The target was an anti-sigma factor antagonist from Chloroflexota.

Target sequence: MNITVAEHVQRTVTIAIKDRFDVVTAPQLKAEVERLLDEGVVDFVIDLAATPFMDSAGMAVLVTLLRRCRMKGGNVKLVWPQAEPVQRTLTLTRFDQVFEILGR

Starting nanobody, numbered sequentially along the chain: QVQLVESGGGLVQPGGSLRLSCVASGFSNLPPLLVDYGWFRQAPGKEREGLSRIFPDYDDETSYSDSVKGRFTISRDNAKNTVYLQMNSLKPEDTAVYYCARLELFRRGGSEYDYWGQGTQVTVSS

In silico complex, binder last:
Amino acid sequence: MNITVAEHVQRTVTIAIKDRFDVVTAPQLKAEVERLLDEGVVDFVIDLAATPFMDSAGMAVLVTLLRRCRMKGGNVKLVWPQAEPVQRTLTLTRFDQVFEILGR
Amino acid sequence: QVQLVESGGGLVQPGGSLRLSCVASGFSNLPPLLVDYGWFRQAPGKEREGLSRIFPDYDDETSYSDSVKGRFTISRDNAKNTVYLQMNSLKPEDTAVYYCARLELFRRGGSEYDYWGQGTQVTVSS
Repeated sequence: MNITVAEHVQRTVTIAIKDRFDVVTAPQLKAEVERLLDEGVVDFVIDLAATPFMDSAGMAVLVTLLRRCRMKGGNVKLVWPQAEPVQRTLTLTRFDQVFEILGR
Repeated sequence: QVQLVESGGGLVQPGGSLRLSCVASGFSNLPPLLVDYGWFRQAPGKEREGLSRIFPDYDDETSYSDSVKGRFTISRDNAKNTVYLQMNSLKPEDTAVYYCARLELFRRGGSEYDYWGQGTQVTVSS
């Protein structure tokens, strides 16, 4: 029997955001996801379950990550936040329709 | 009614420059982060070619095709709902109808643009 075996390793990275996700903290996540994207990671789970607050700077990081992942054939999924203000932000901006939502 | 209207095309000599504009009107108020624009062109008898793409709040670049990289620059003005394509060092091979396109991000994620303009003719000849 003449066969060839090739292995493909797909990394999925989960990042839990347990602090405010706003203009002050968003740059840290942006830098980390850019590093992971450069390493070839194209699938992310962003865990918002314990995120107490999110503003437009946090949302911009999520959308930019989604675009970058989709351009490379990957995806970004969000774990549904427990904090009501964050839930409301996602619903009012339609991010719950843009991202695949887990745990809702 | 929604529409994309390109303008700024015309006849130009090789080595010349043109600036195309694309005005978006009638679209619902989506956050700008959810809206992508791109420029495409189609010459007679050829397949439509993607030229560039812009993201409003992220430098996203990788969007220039090899045929135009270094010569064409995409930009946008959110206050005017307008996207631009600055075309420099034009060649006869750049002769085509140029189209603006808009993609609205949705849960399923589209790689196909949702809306297209009517196009503007660019002719490069001596």

All structures and binding changes described here were computational predictions, not laboratory measurements.

## Design 1: S111Y

The CDR3 mutation S111Y was examined first, and it enhanced predicted binding. Ser111 had made no steady target contact, whereas the tyrosine packed against target Arg67, Arg70 and Met71, probably because its ring could reach their long side chains. Binder Arg53 also gained contact with Met71. This design became the parent sequence.

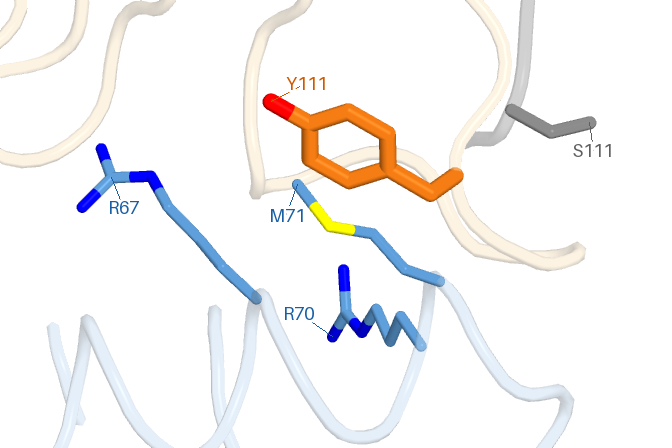
S111Y with target Arg67, Arg70 and Met71; close-ups show the old side chain in gray, the new one in orange and target residues in blue. Throughout, dashed lines are the polar contacts of just the one model drawn; the discussion ignores those that don't recur across predictions.

## Design 2: R108E

The modeled complex suggested that R108E left binding about the same as in the parent sequence. Binder Arg108 had lain near the like-charged target Arg70, and the glutamate only grazed that residue. Removing the apparent repulsion brought no net benefit, and the mutation was not kept.

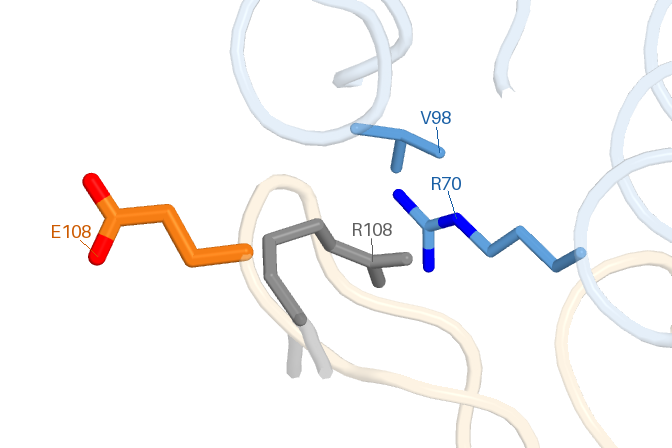
R108E with target Arg70 and Val98.

## Design 3: F106R

The computed effect of F106R was to strengthen binding. Phe106 had rested against target Arg94 and Gln97, while the arginine instead made a backbone hydrogen bond to target Arg70. Neighboring binder Arg107 gained hydrogen bonds to the target backbone at Asp96 and Val98, so the benefit may have come from a better-seated CDR3. F106R was carried forward.

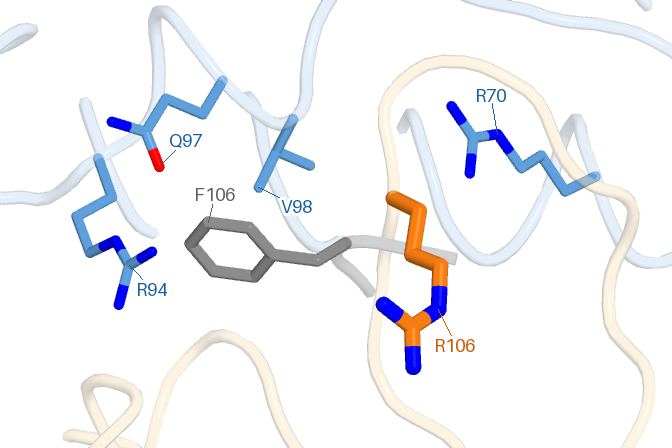
F106R with target Arg70, Arg94, Gln97 and Val98.

## Design 4: D36W

On this prediction, D36W made binding far weaker. Asp36 in CDR1 had packed against target Arg67 and formed a salt bridge with it. With tryptophan, the nanobody could not be placed reliably, plausibly owing to both lost charge and added bulk. Asp36 was retained.

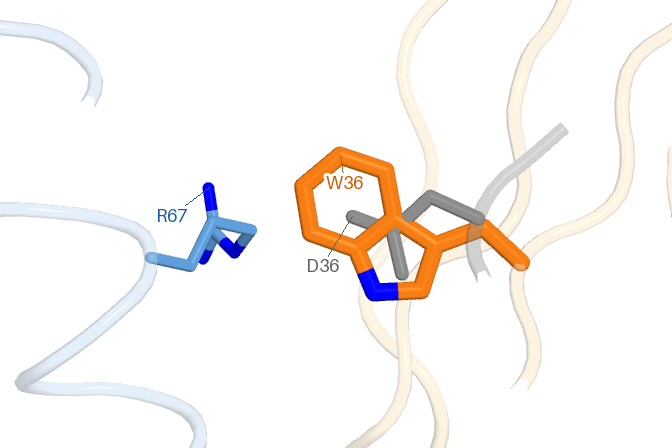
D36W with target Arg67.

## Design 5: L33P

When L33P was examined, predicted binding was essentially unaffected. This CDR1 position made a backbone hydrogen bond to target Arg67 with either residue, suggesting that the leucine side chain was dispensable. The parent sequence was unchanged.

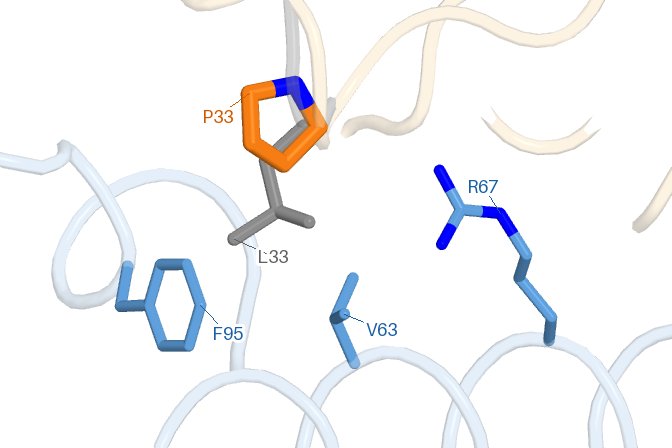
L33P with target Val63, Arg67 and Phe95.

## Design 6: R53E

Modeling indicated that R53E did not appreciably change binding. Arg53 in CDR2 had packed against target Met71, which the glutamate scarcely reached. Neither that contact nor the sign of the charge appeared decisive, and Arg53 stayed.

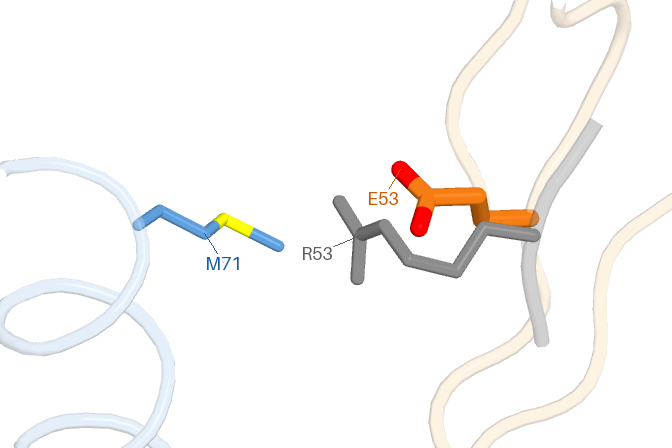
R53E with target Met71.

## Design 7: V35G

The predicted effect of V35G was to weaken binding greatly. Val35 had only brushed target Arg67, and glycine made no stable contact, so direct interactions explained little. Binder Leu33 and Leu105 both lost contacts with Arg67, suggesting that valine supported a loop shape that the flexible glycine did not. The mutation was discarded.

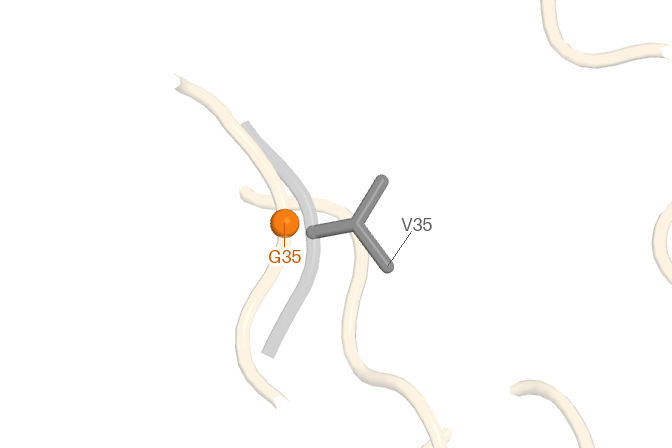
V35G, with no target residue close enough to be drawn.

## Design 8: F55Q

According to the prediction, F55Q made binding much weaker. Both residues at this CDR2 position lay against target Arg67, so the contacts did not account for the loss. A polar amide may have suited the site less well than a nonpolar ring. The parent sequence was kept.

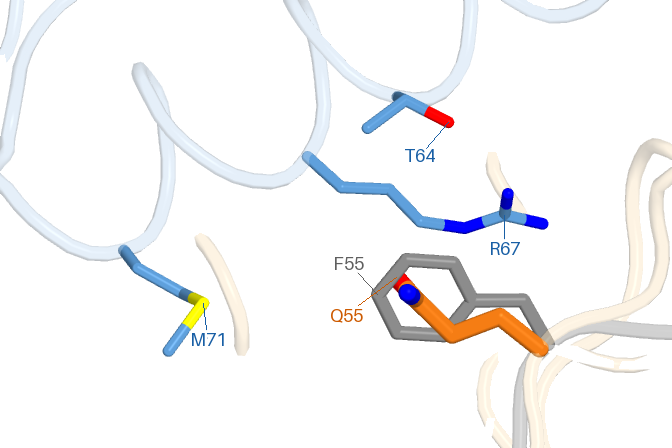
F55Q with target Thr64, Arg67 and Met71.

## Design 9: L34D

This design tested L34D, which diminished predicted binding. Leu34 in CDR1 had packed against target Phe95 and Val98, whereas aspartate made only glancing contact with these and Arg67. A short, charged side chain was probably a poor match for the hydrophobic patch, and it was not adopted.

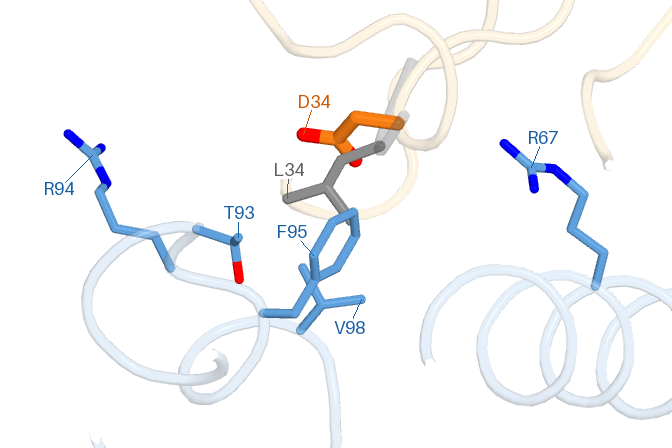
L34D with target Arg67, Arg94, Phe95 and Val98.

## Design 10: F55E

The modeled complex suggested that F55E loosened binding relative to the parent sequence. Glutamate preserved the packing against target Arg67, and both it and binder Glu61 formed salt bridges with target Arg68, while binder Arg53 lost contact with target Met71. The charge pairing may explain why glutamate cost less than glutamine, but it apparently could not replace a nonpolar residue. F55E was dropped.

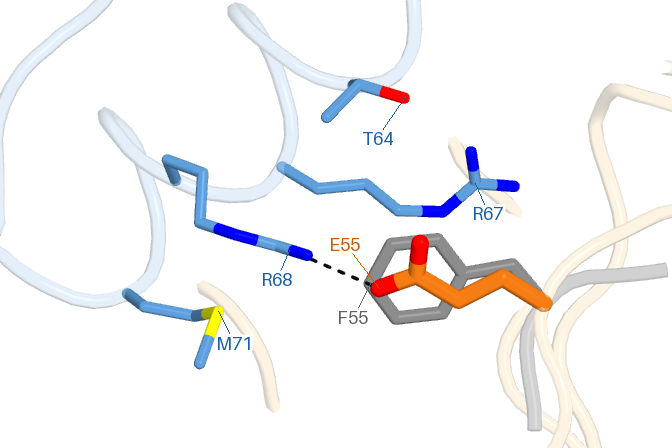
F55E with target Thr64, Arg67, Arg68 and Met71.

## Design 11: D36E

The computed effect of D36E was to weaken binding. Glutamate kept the salt bridge to target Arg67 but no longer packed against it, and binder Leu33 and Leu105 also lost contacts with that arginine. Charge alone thus seemed insufficient, with the extra methylene probably disturbing the fit. Asp36 was again retained.

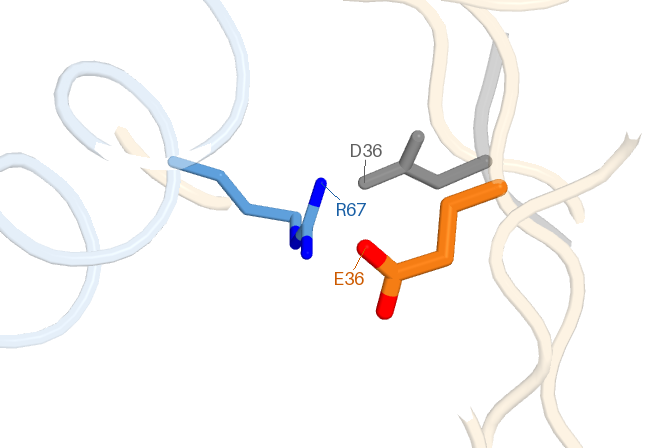
D36E with target Arg67.

## Design 12: L34F

On this prediction, L34F made binding stronger. Phenylalanine preserved the leucine's contacts with target Phe95 and Val98 and extended to Val63 and Arg94. Together with L34D, this suggested that the patch rewarded fuller hydrophobic coverage. L34F entered the parent sequence.

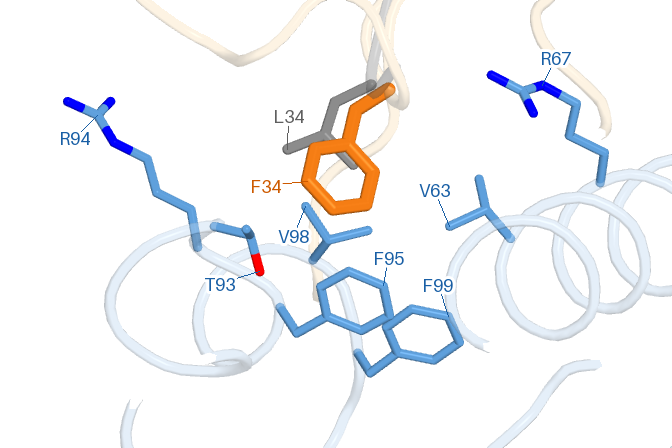
L34F with target Val63, Arg94, Phe95 and Val98.

## Design 13: Y111D

Y111D was examined next and sharply diminished predicted binding. Tyr111 had spanned target Arg67, Arg70 and Met71, but aspartate packed only against Met71 and formed no salt bridge with either arginine. A broad packing surface appeared to matter more here than opposite charge, and tyrosine was kept.

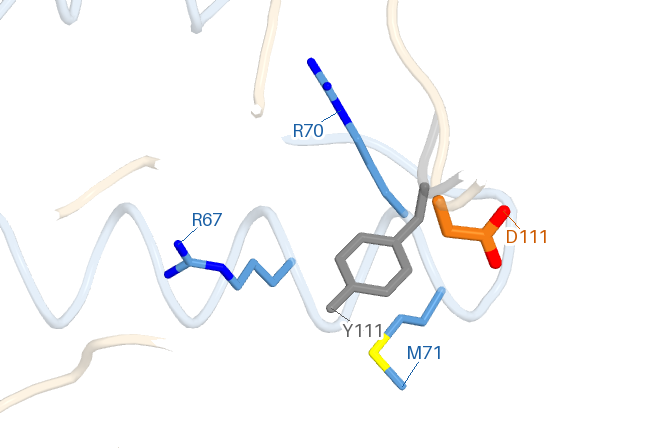
Y111D with target Arg67, Arg70 and Met71.

## Design 14: F55P

Modeling indicated that F55P tightened binding. Proline packed against target Arg67 as phenylalanine had. Binder Tyr58 gained contacts with target Ala60 and Val63, and binder Asn29 gained a hydrogen bond to target Gln97, although binder Asp57 and Tyr111 lost contacts with Thr64 and Arg67, respectively. Proline may have favorably reshaped CDR2 while keeping the position nonpolar. It was carried forward.

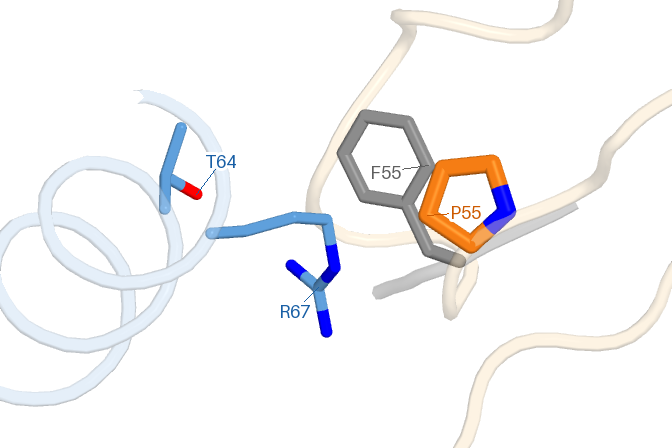
F55P with target Thr64 and Arg67.

## Design 15: G109R

G109R was predicted to leave binding much as it was. Both residues made a backbone hydrogen bond to target Arg70, and the added side chain found no partner on the target. Gly109 remained in the parent sequence.

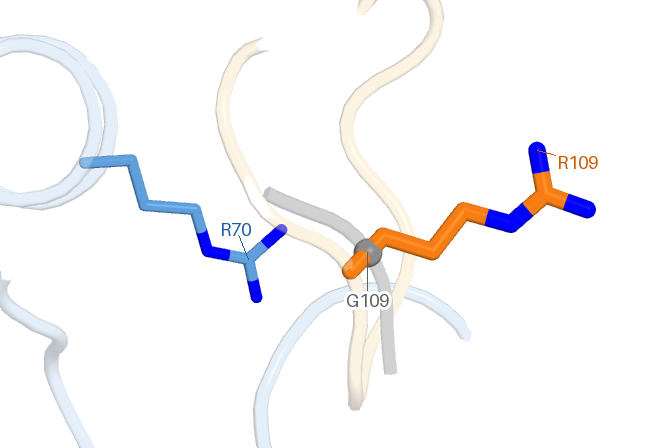
G109R with target Arg70.

## Design 16: Y111W

According to the prediction, Y111W made binding weaker. Tryptophan kept the tyrosine's contacts with target Arg70 and Met71 and added Arg67. However, binder Pro55, Asp59 and Arg107 lost contacts with target Arg67, Thr64 and Arg70, respectively, suggesting that the larger ring unsettled the surrounding interface. It was not adopted.

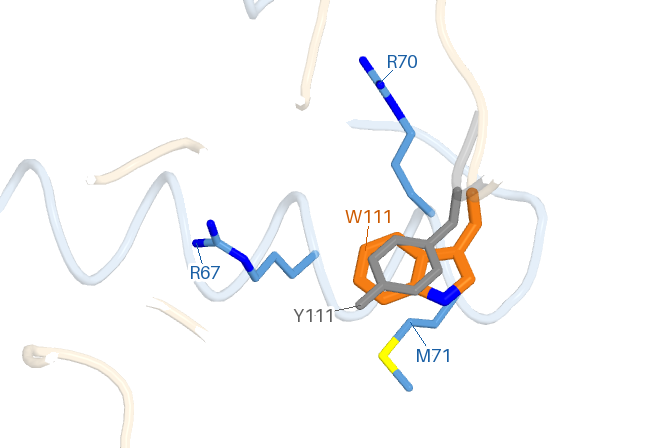
Y111W with target Arg67, Arg70 and Met71.

## Design 17: Y58F

This design tested Y58F, and predicted binding was largely unaffected. The ring still lay against target Ala60 and Val63, while the hydrogen bond to target Arg67 disappeared. The hydroxyl therefore seemed to contribute little. The parent sequence kept Tyr58.

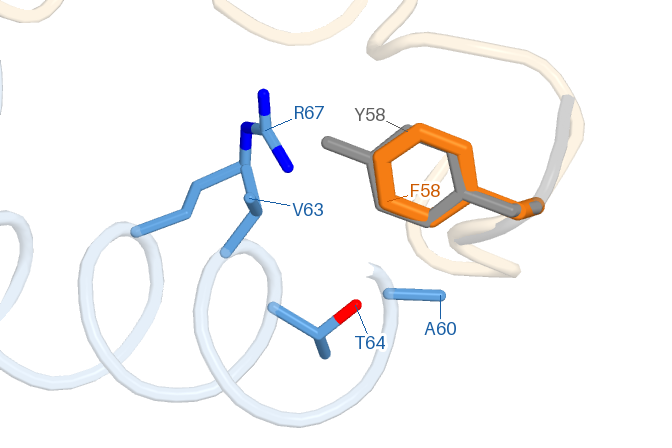
Y58F with target Ala60, Val63, Thr64 and Arg67.

## Design 18: P55D

Modeling suggested that P55D greatly loosened binding. Pro55 had rested against target Arg67, whereas the variant yielded no reliable binding geometry from which to read contacts. The loss was consistent with the other polar substitutions at this position, and proline was retained.

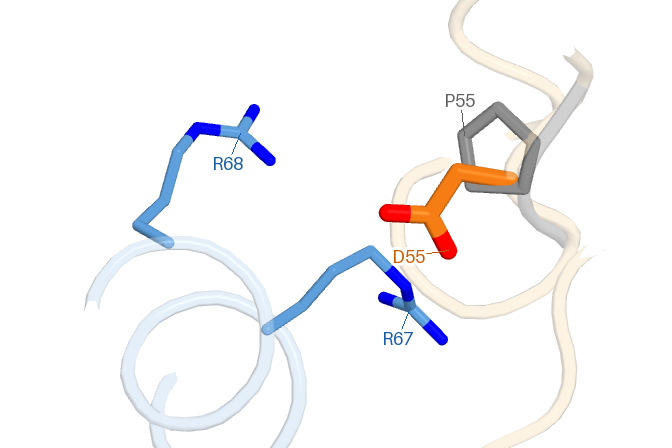
P55D laid onto the pose of the parent sequence, with target Arg67 and Arg68.

## Final design and interface preferences

The best design overall was design 14, L34F+F55P+F106R+S111Y. Its interface was modeled with confidence, and its predicted binding was far stronger than that of the starting nanobody.

Final sequence: QVQLVESGGGLVQPGGSLRLSCVASGFSNLPPLFVDYGWFRQAPGKEREGLSRIPPDYDDETSYSDSVKGRFTISRDNAKNTVYLQMNSLKPEDTAVYYCARLELRRRGGYEYDYWGQGTQVTVSS

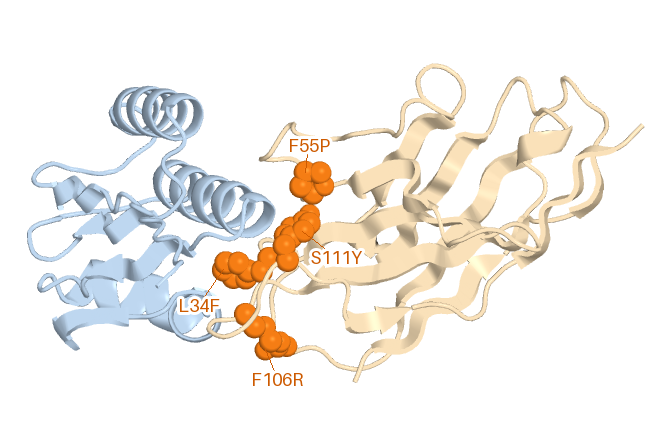
The whole final complex, with the target in pale blue, the binder in pale orange and the side chains that differ from the start as orange spheres.

The predictions favored a binder that fitted closely around target Arg67 and covered the hydrophobic surface beside it. In CDR1, this meant aspartate at 36 to pair with Arg67, valine at 35, probably for structural support, and phenylalanine at 34 against target Val63, Phe95 and Val98. In CDR2, it meant a nonpolar residue at 55, preferably proline, while tyrosine and phenylalanine served about equally at 58. In CDR3, the predictions favored tyrosine at 111 against target Arg70 and Met71, and arginine at 106, which accompanied hydrogen bonding from binder Arg107 to the target backbone at Asp96 through Val98.

The predictions disfavored polar or acidic residues at 55, aspartate at 34 or 111, glycine at 35, larger side chains at 36 and tryptophan at 111. The substitutions tried at 33, 53, 108 and 109 made little difference. Although the site was rich in arginine, no newly introduced acidic residue improved predicted binding, suggesting that packing and loop shape mattered more than added negative charge.